Biochemist: The target is a glutamine amidotransferase from Agrococcus: MRRILIVQSRPEDEVAAAELEAMVRFGRLDESRVQRVRLDREQPAIDLADVDAVLVGGGPANFSDDHRRPPEHAATVTWLRDLAARAIRDDLPYLGACLGLGALVHALGGRMVRGIAESVAPVELSLVGEDWLTDGLPRAFTAFGGHKEGIAEAPEGATTLAVSAACVHMVRVGQHVVGTQFHPELDADGLEQRIRVYRDHGYFSPAEVDDLVAAGRAAHVEHPQAILARFAERYGLQR

The starting binder is a minibinder: PTIEEFIEELIKEEPEIINARNLRFTANDLASDPDLTDEDIIERLAYAVPIDKEEFKRRAREFLRR

Structure prediction before any mutation:
């Protein structure tokens, strides 16, 4: 059976489990076809000939950590960039979120910039291009952000599809490769878990936790998950 | 004076154009890196605000010299 490759870089078991569950649930993925890779555990050789699509989650590594990168993060970003380069070369269906966007940018010869950042919170997006993944969605909608690095402009070879006030949030490469800065797998429950697990990881003040959780629930974030579902439907990944 | 004090003053002065949560988040993240100098942090923080980058850096450097 051909596989759905889901690549995760989250060392916390409960966050990794929730991320996988959310991708499967919102994508309505055929879970029997999922090949899960946890880059904090292993970095396997992957034969993409047996893979119908790649989904890449976020994680604590940064592509912009040139001189401060711990060895495990260096291995993670190298592996991800190489995977993204292969996906671009073959125009293999690929959806990379957050760190997964960073992999696409670097595979194209661009650079993620530390300081182009958004806290873990609802973020307003504006669609600036046309794409089948966003067809019929509002020209502005809310997503969940949270990143320490980003890009002001898409690199050569990529088309900008969505932005926030701070940065590019969605790009297309070729016909089948997409990156998002936002997290299409997060809903309000997922955001709450992530906030509580990461409260001491520098993404926000611990005093902000209840306000951020309430903001996430009040924002009614629903369109990013539809993007994940549309991707999965197009490439025959659904149950 | 510190970069934290500079950004808090900037937030008070320009509340209409600055996302205070994002600027504080970015400043805290950069400050947590022991290998970054104040100049390194200023260079990166210039991306976090919709102010002309050279003007932002000039104001930050001037503030830190107080």
């Amino acid at each position: 059976m051909r596989r759905i490759l889901i690549v995760q870089s989250r060392p916390e078991d409960e966050v990794a489990a929730a991320e996988l569950e959310a991708m499967v649930r919102f994508g309505r993925l055929d879970e029997s076809r999922v090949q899960r890779v946890r880059l904090d555990r292993e970095q396997p050789a992957i034969d993409l000939a047996d893979v119908d699509a790649v989904l890449v989650g976020g994680g604590p590594a940064n592509f912009s950590d040139d001189h401060r990168r711990p060895p495990e993060h260096a291995a993670t970003v190298t592996w991800l960039r190489d995977l993204a380069a292969r996906a671009i070369r073959d125009d293999l269906p690929y959806l990379g979120a957050c760190l997964g966007l960073g992999a696409l940018v670097h595979a194209l010869g661009g650079r993620m910039v530390r300081g182009i950042a958004e806290s873990v919170a609802p973020v307003e997006l504006s669609l600036v291009g046309e794409d089948w993944l966003t067809d019929g969605l509002p020209r502005a909608f809310t997503a969940f952000g949270g990143h320490k690095e980003g890009i002001a402009e898409a690199p050569e070879g990529a088309t900008t599809l969505a932005v926030s006030a701070a940065c590019v949030h969605m790009v297309r490469v070729g016909q089948h490769v997409v990156g998002t800065q936002f997290h299409p797998e997060l809903d309000a429950d997922g955001l709450e878990q992530r906030i509580r697990v990461y409260r001491d990881h520098g993404y926000f003040s611990p005093a902000e936790v209840d306000d951020l959780v309430a903001a996430g629930r009040a924002a009614h974030v629903e369109h990013p998950q539809a993007i994940l579902a549309r991707f999965a439907e197009r490439y025959g990944l659904q149950r | 004076p510190t970069i934290e004090e500079f950004i808090e003053e900037l937030i008070k002065e320009e509340p209409e154009i600055i996302n205070a949560r994002n600027l504080r988040f970015t400043a805290n993240d950069l400050a947590s890196d022991p290998d970054l100098t104040d100049e390194d942090i200023i260079e990166r923080l210039a991306y976090a605000v919709p102010i002309d980058k050279e003007e932002f850096k000039r104001r930050a450097r001037e503030f830190l010299r107080r």

Structural biologist: All structures and outcomes here are computed, and none has been checked by experiment.

Biochemist: The first design is A46Q, in the binder's third helix, where the alanine has no steady target contact. What happens?

Structural biologist: The modelled interface improves. Q46 makes no lasting contact either, and binder R21 loses touch with target L212, so the contacts don't explain the gain. This design becomes the reference.

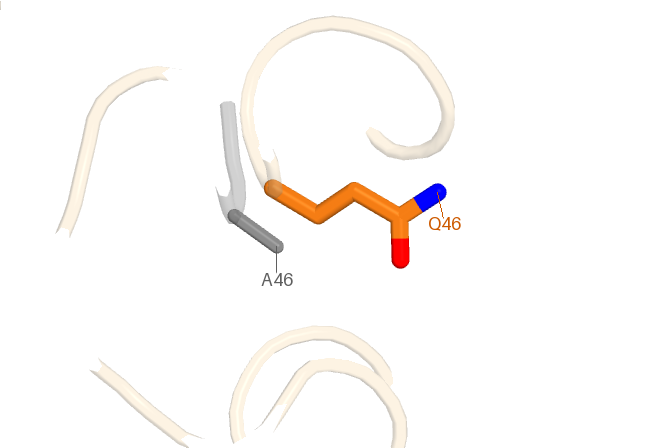
A46Q, with no target residue near enough to draw; close-ups show old side chains in gray, new ones in orange and target residues in blue. Dashes in these pictures mark polar contacts in a single prediction; only those that persist from model to model count as bonds in the text.

Biochemist: Next is D29A+R44Y. D29, in helix 2, forms salt bridges with target R114 and K148. R44, in helix 3, pairs with target D66 and lies against R114.

Structural biologist: That design is much less likely to bind, by the model. A29 only grazes target G202, while Y44 stays against R114. Losing those charge pairs may be the cost, though either substitution could be responsible.

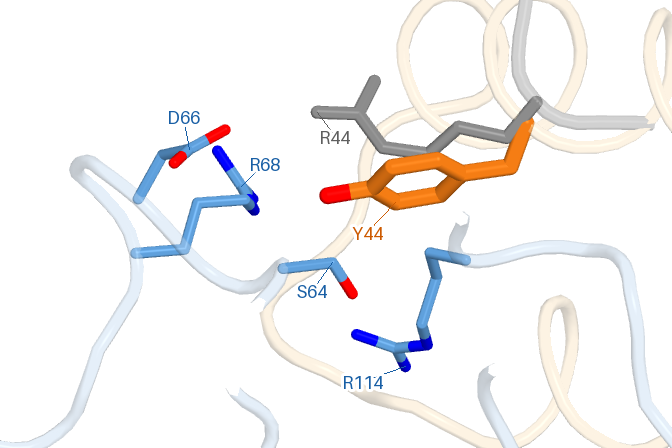
R44Y with target S64, D66, R68 and R114.

Biochemist: What about L30F+D33N? L30, in helix 2, rests on target R114, and the loop residue D33 has no regular partner.

Structural biologist: It is expected to be a far weaker binder, and it has no reliable placement on the target. The ring may crowd R114, or the lost negative charge may matter; this design can't separate them.

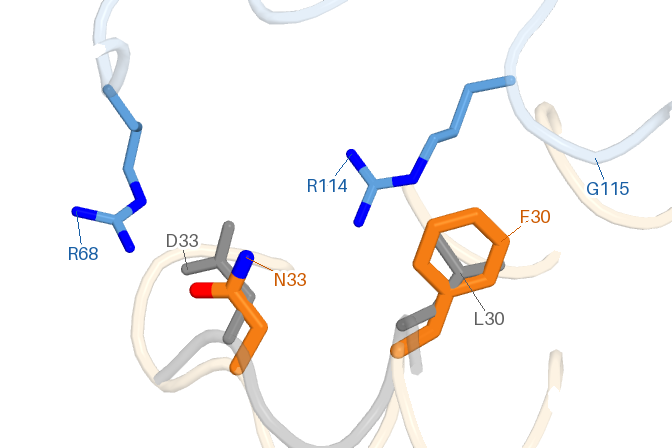
L30F+D33N overlaid on the reference complex, near target R68, R114 and G115.

Biochemist: And T26N+D35E? T26, in helix 2, touches target G115, and D35, in a loop, forms a salt bridge with target R68.

Structural biologist: The modelled interface deteriorates sharply. N26 adds a hydrogen bond to the G115 backbone, but E35 loses hold of R68 despite keeping the charge. Neither can be blamed individually.

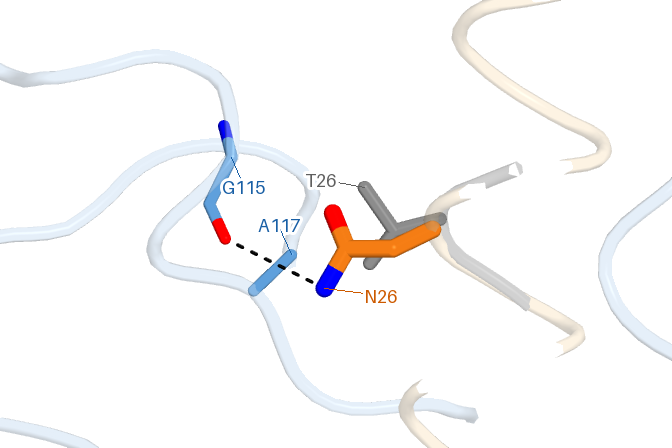
T26N beside target G115 and A117.

Biochemist: How does D29A fare alone, given the aspartate's pairing with target R114 and K148?

Structural biologist: Binding is much less likely, by the model, and no convincing complex emerges. This substitution is enough to do the damage, probably because alanine offers nothing to those positive side chains.

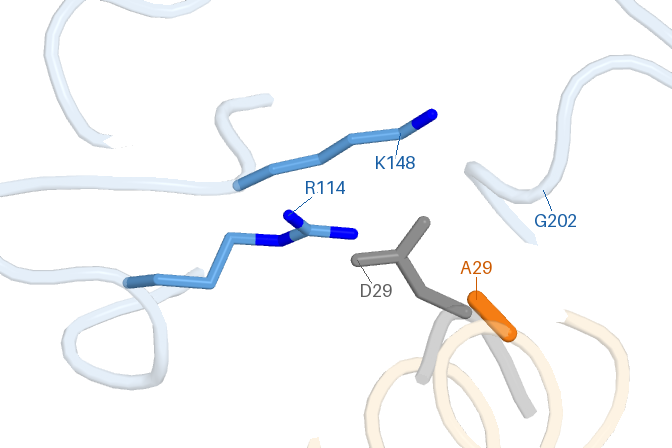
D29A overlaid on the reference complex, with target R114, K148 and G202.

Biochemist: Now R44Y+A48T, both in helix 3. R44 contacts target D66 and R114, and A48 just brushes target G115.

Structural biologist: This one is expected to be a stronger binder. Y44 gives up the D66 salt bridge but lies against R114, and T48 hydrogen-bonds to the G115 backbone. A ring could suit arginine's flat, charged end, and a hydroxyl could suit exposed backbone, but the credit belongs to the pair. Both join A46Q in the reference.

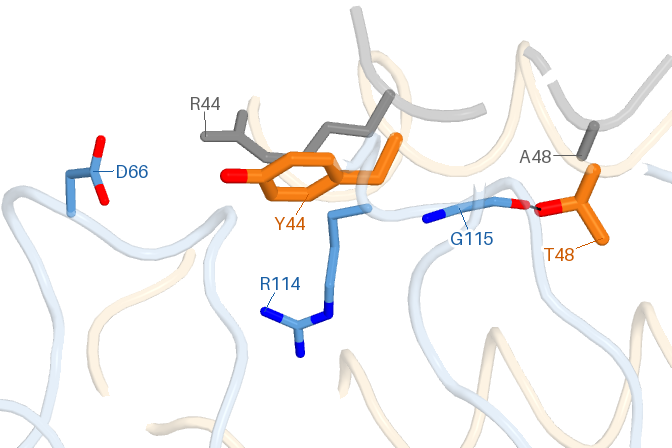
R44Y+A48T with target D66, R114 and G115.

Biochemist: What does N22Y do? That helix 2 asparagine sits against target E118 and hydrogen-bonds to the S119 backbone.

Structural biologist: It makes the design far less likely to bind, by the model, with no dependable docking. Tyrosine presumably can't reproduce the small amide's close fit to the backbone.

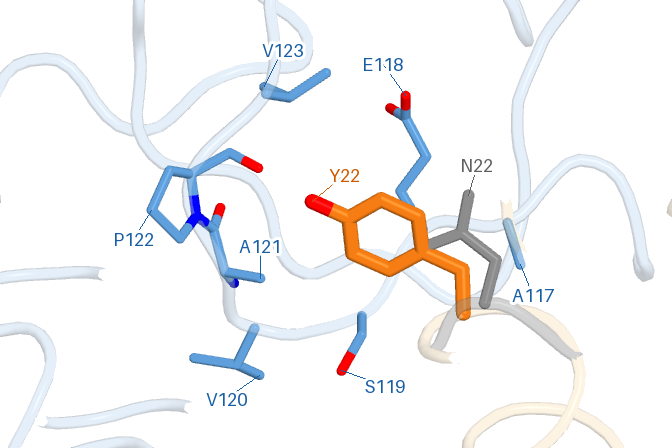
N22Y overlaid on the reference complex, beside target A117 through V123.

Biochemist: Take D29I. In the current reference, the aspartate pairs with target R114 and K148 and also hydrogen-bonds to Y203.

Structural biologist: Expect a much weaker binder; the model can't settle where it sits. Isoleucine supplies more nonpolar surface than alanine, but likewise lacks the charge and hydrogen bonding this spot seems to need.

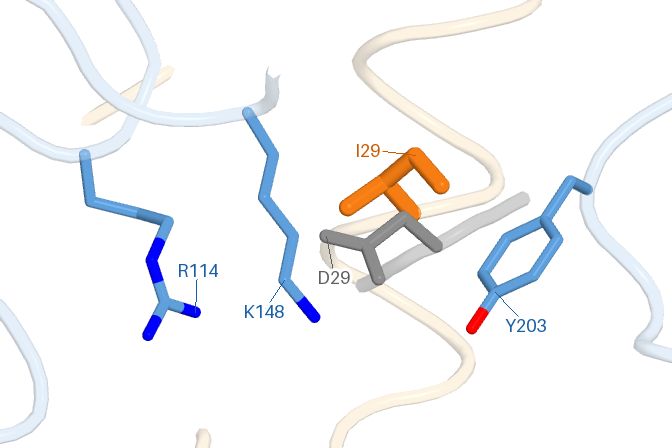
D29I with target R114, K148 and Y203.

Biochemist: And R21Y+D29V? R21, in helix 2, pairs with target D211 and touches L212, while D29 meets R114, K148 and Y203.

Structural biologist: There is a large deterioration in the modelled interface, leaving no trustworthy arrangement. Losing D29 could account for it, so we learn little about tyrosine at 21.

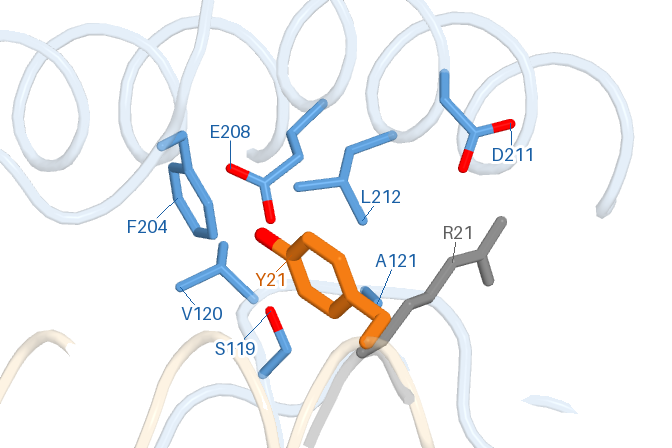
R21Y overlaid on the reference complex, near target F204, E208, D211 and L212.

Biochemist: Then N22K, replacing the amide that meets target E118 and the S119 backbone.

Structural biologist: By the model, it is much less likely to bind, and its position is uncertain. Lysine might seem a partner for E118, but this result and tyrosine's suggest that a short reach and backbone hydrogen bonding matter more.

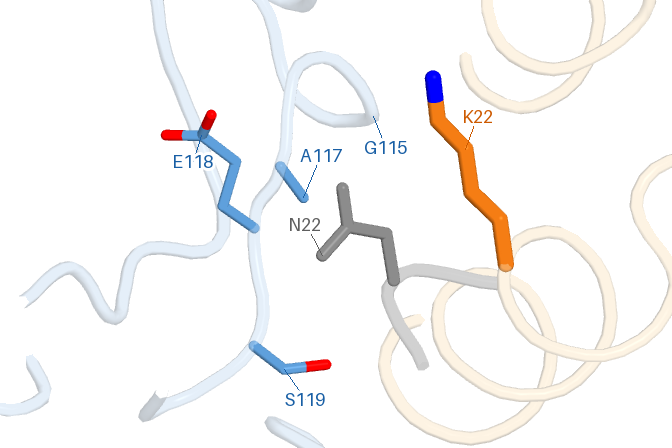
N22K with target G115, A117, E118 and S119.

Biochemist: What about E55T, in helix 4, where the glutamate has no persistent target contact?

Structural biologist: The modelled interface improves, and E55T is carried into the reference. T55 doesn't engage the target either, and binder D29 loses its salt bridge to K148 while keeping the one to R114. The contacts offer no explanation for the gain.

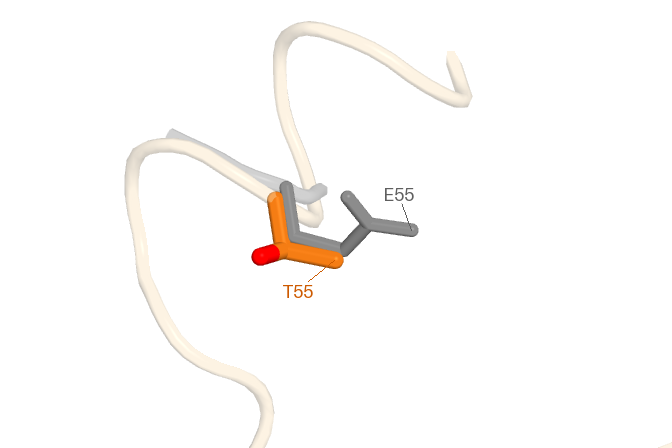
E55T, with no target residue close enough to draw.

Biochemist: Next, D35N. That loop aspartate now only skims target R68.

Structural biologist: The design is about as likely to bind as the reference, by the model, so the reference stays. N35 skims R68 too, and binder D33 gains a salt bridge with R114. The charge at 35 appears dispensable here.

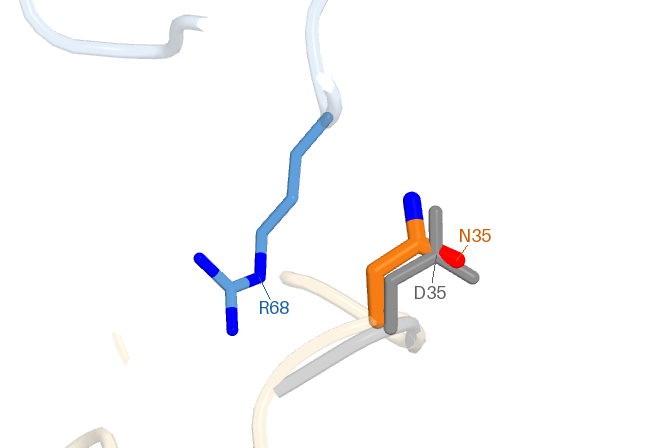
D35N near target R68.

Biochemist: And F25Y? This helix 2 ring nestles among target E118, S119, K148, Y203 and F204.

Structural biologist: It is expected to be a far weaker binder. Y25 picks up target V120 and Y198 but loses K148, and binder Y47 loses target I116. Perhaps the added hydroxyl fits poorly in this partly aromatic pocket and shifts the ring.

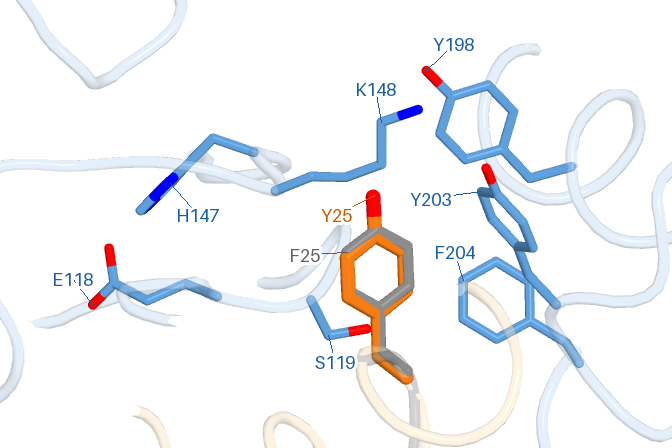
F25Y among target E118, S119, H147, K148, Y198, Y203 and F204.

Biochemist: How about T48N? The threonine hydrogen-bonds to the backbone of target G115, including through its own backbone.

Structural biologist: The modelled interface deteriorates. N48 bonds to the backbone at G115 and A117, but the backbone-to-backbone link disappears, as does binder N28's bond to target Y203. The shorter threonine may let the chains sit together better.

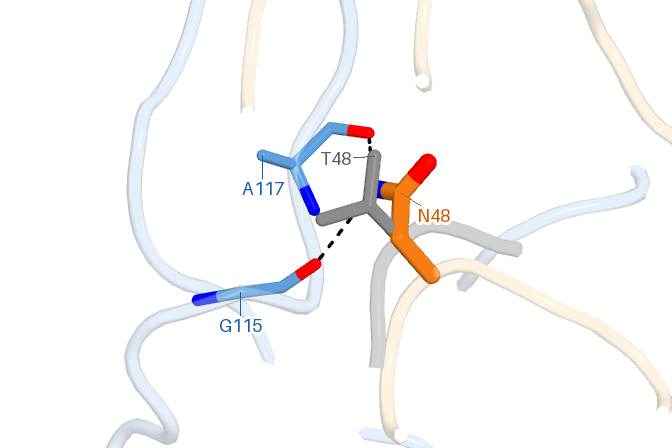
T48N with target G115 and A117.

Biochemist: Consider D29F. The aspartate pairs with target R114, leans on K148 and hydrogen-bonds to Y203.

Structural biologist: That gives a much weaker binder, the model predicts. F29 lies against target A117 and K148 without the polar links, and binder F25 slips off K148 and F204. As with the other nonpolar replacements, surface contact apparently can't substitute for the carboxylate.

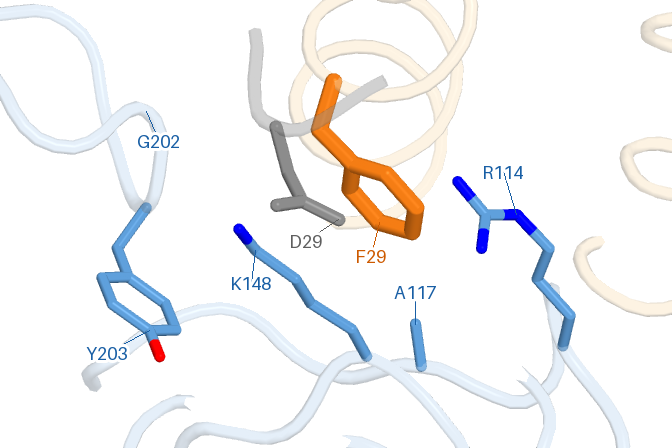
D29F with target R114, A117, K148, G202 and Y203.

Biochemist: And L30G, at the leucine that rests on target R114?

Structural biologist: The modelled interface deteriorates greatly. G30 has no steady contact, and binder T26 loses target A117. Glycine removes the surface supporting R114 and may also loosen helix 2.

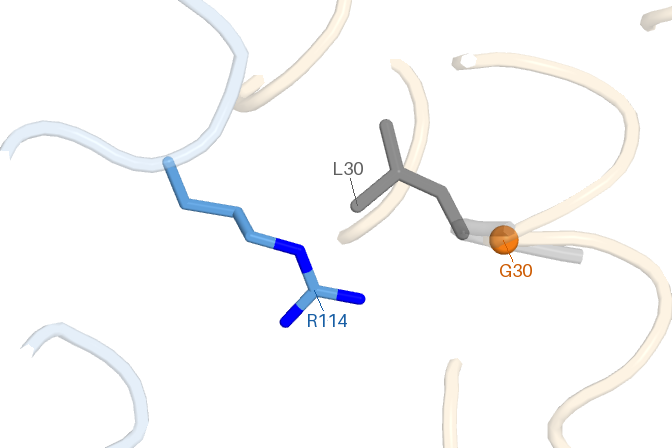
L30G beside target R114.

Biochemist: Which design is best overall?

Structural biologist: The one carrying R44Y+A46Q+A48T+E55T, which has a confident modelled interface and is expected to be a far stronger binder than the start: PTIEEFIEELIKEEPEIINARNLRFTANDLASDPDLTDEDIIEYLQYTVPIDKETFKRRAREFLRR

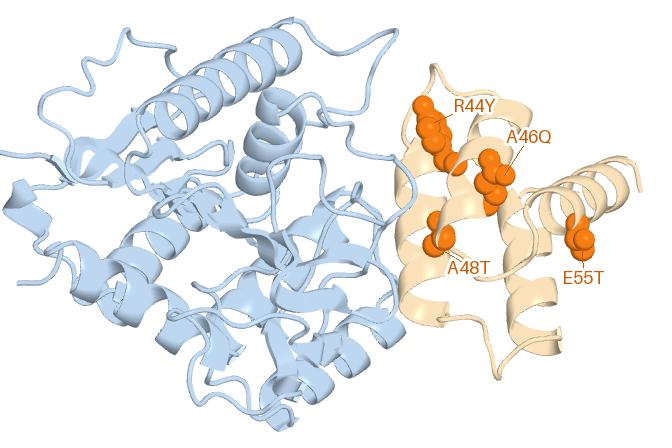
The final complex, with the target pale blue, the binder pale orange and side chains that differ from the start as orange spheres.

Biochemist: So what does this target want from a binder?

Structural biologist: The predictions favor helices 2 and 3 meeting the target's loops around V113 to S119, K148 and Y203. On helix 2, they favor a small amide at 22 for the S119 backbone, phenylalanine at 25 for the pocket by Y203 and F204, aspartate at 29 for R114 and Y203, and leucine at 30 against R114. Binder R21, T26 and N28 add contacts, though none is varied alone.

On helix 3, they favor Y44 against R114 together with T48 at the G115 backbone, while the unvaried Y47 covers target V113, G115 and I116. Q46 and T55 help for reasons the contacts don't reveal.

The predictions argue against nonpolar residues at 29, long or bulky ones at 22, tyrosine at 25, glycine at 30 and asparagine at 48.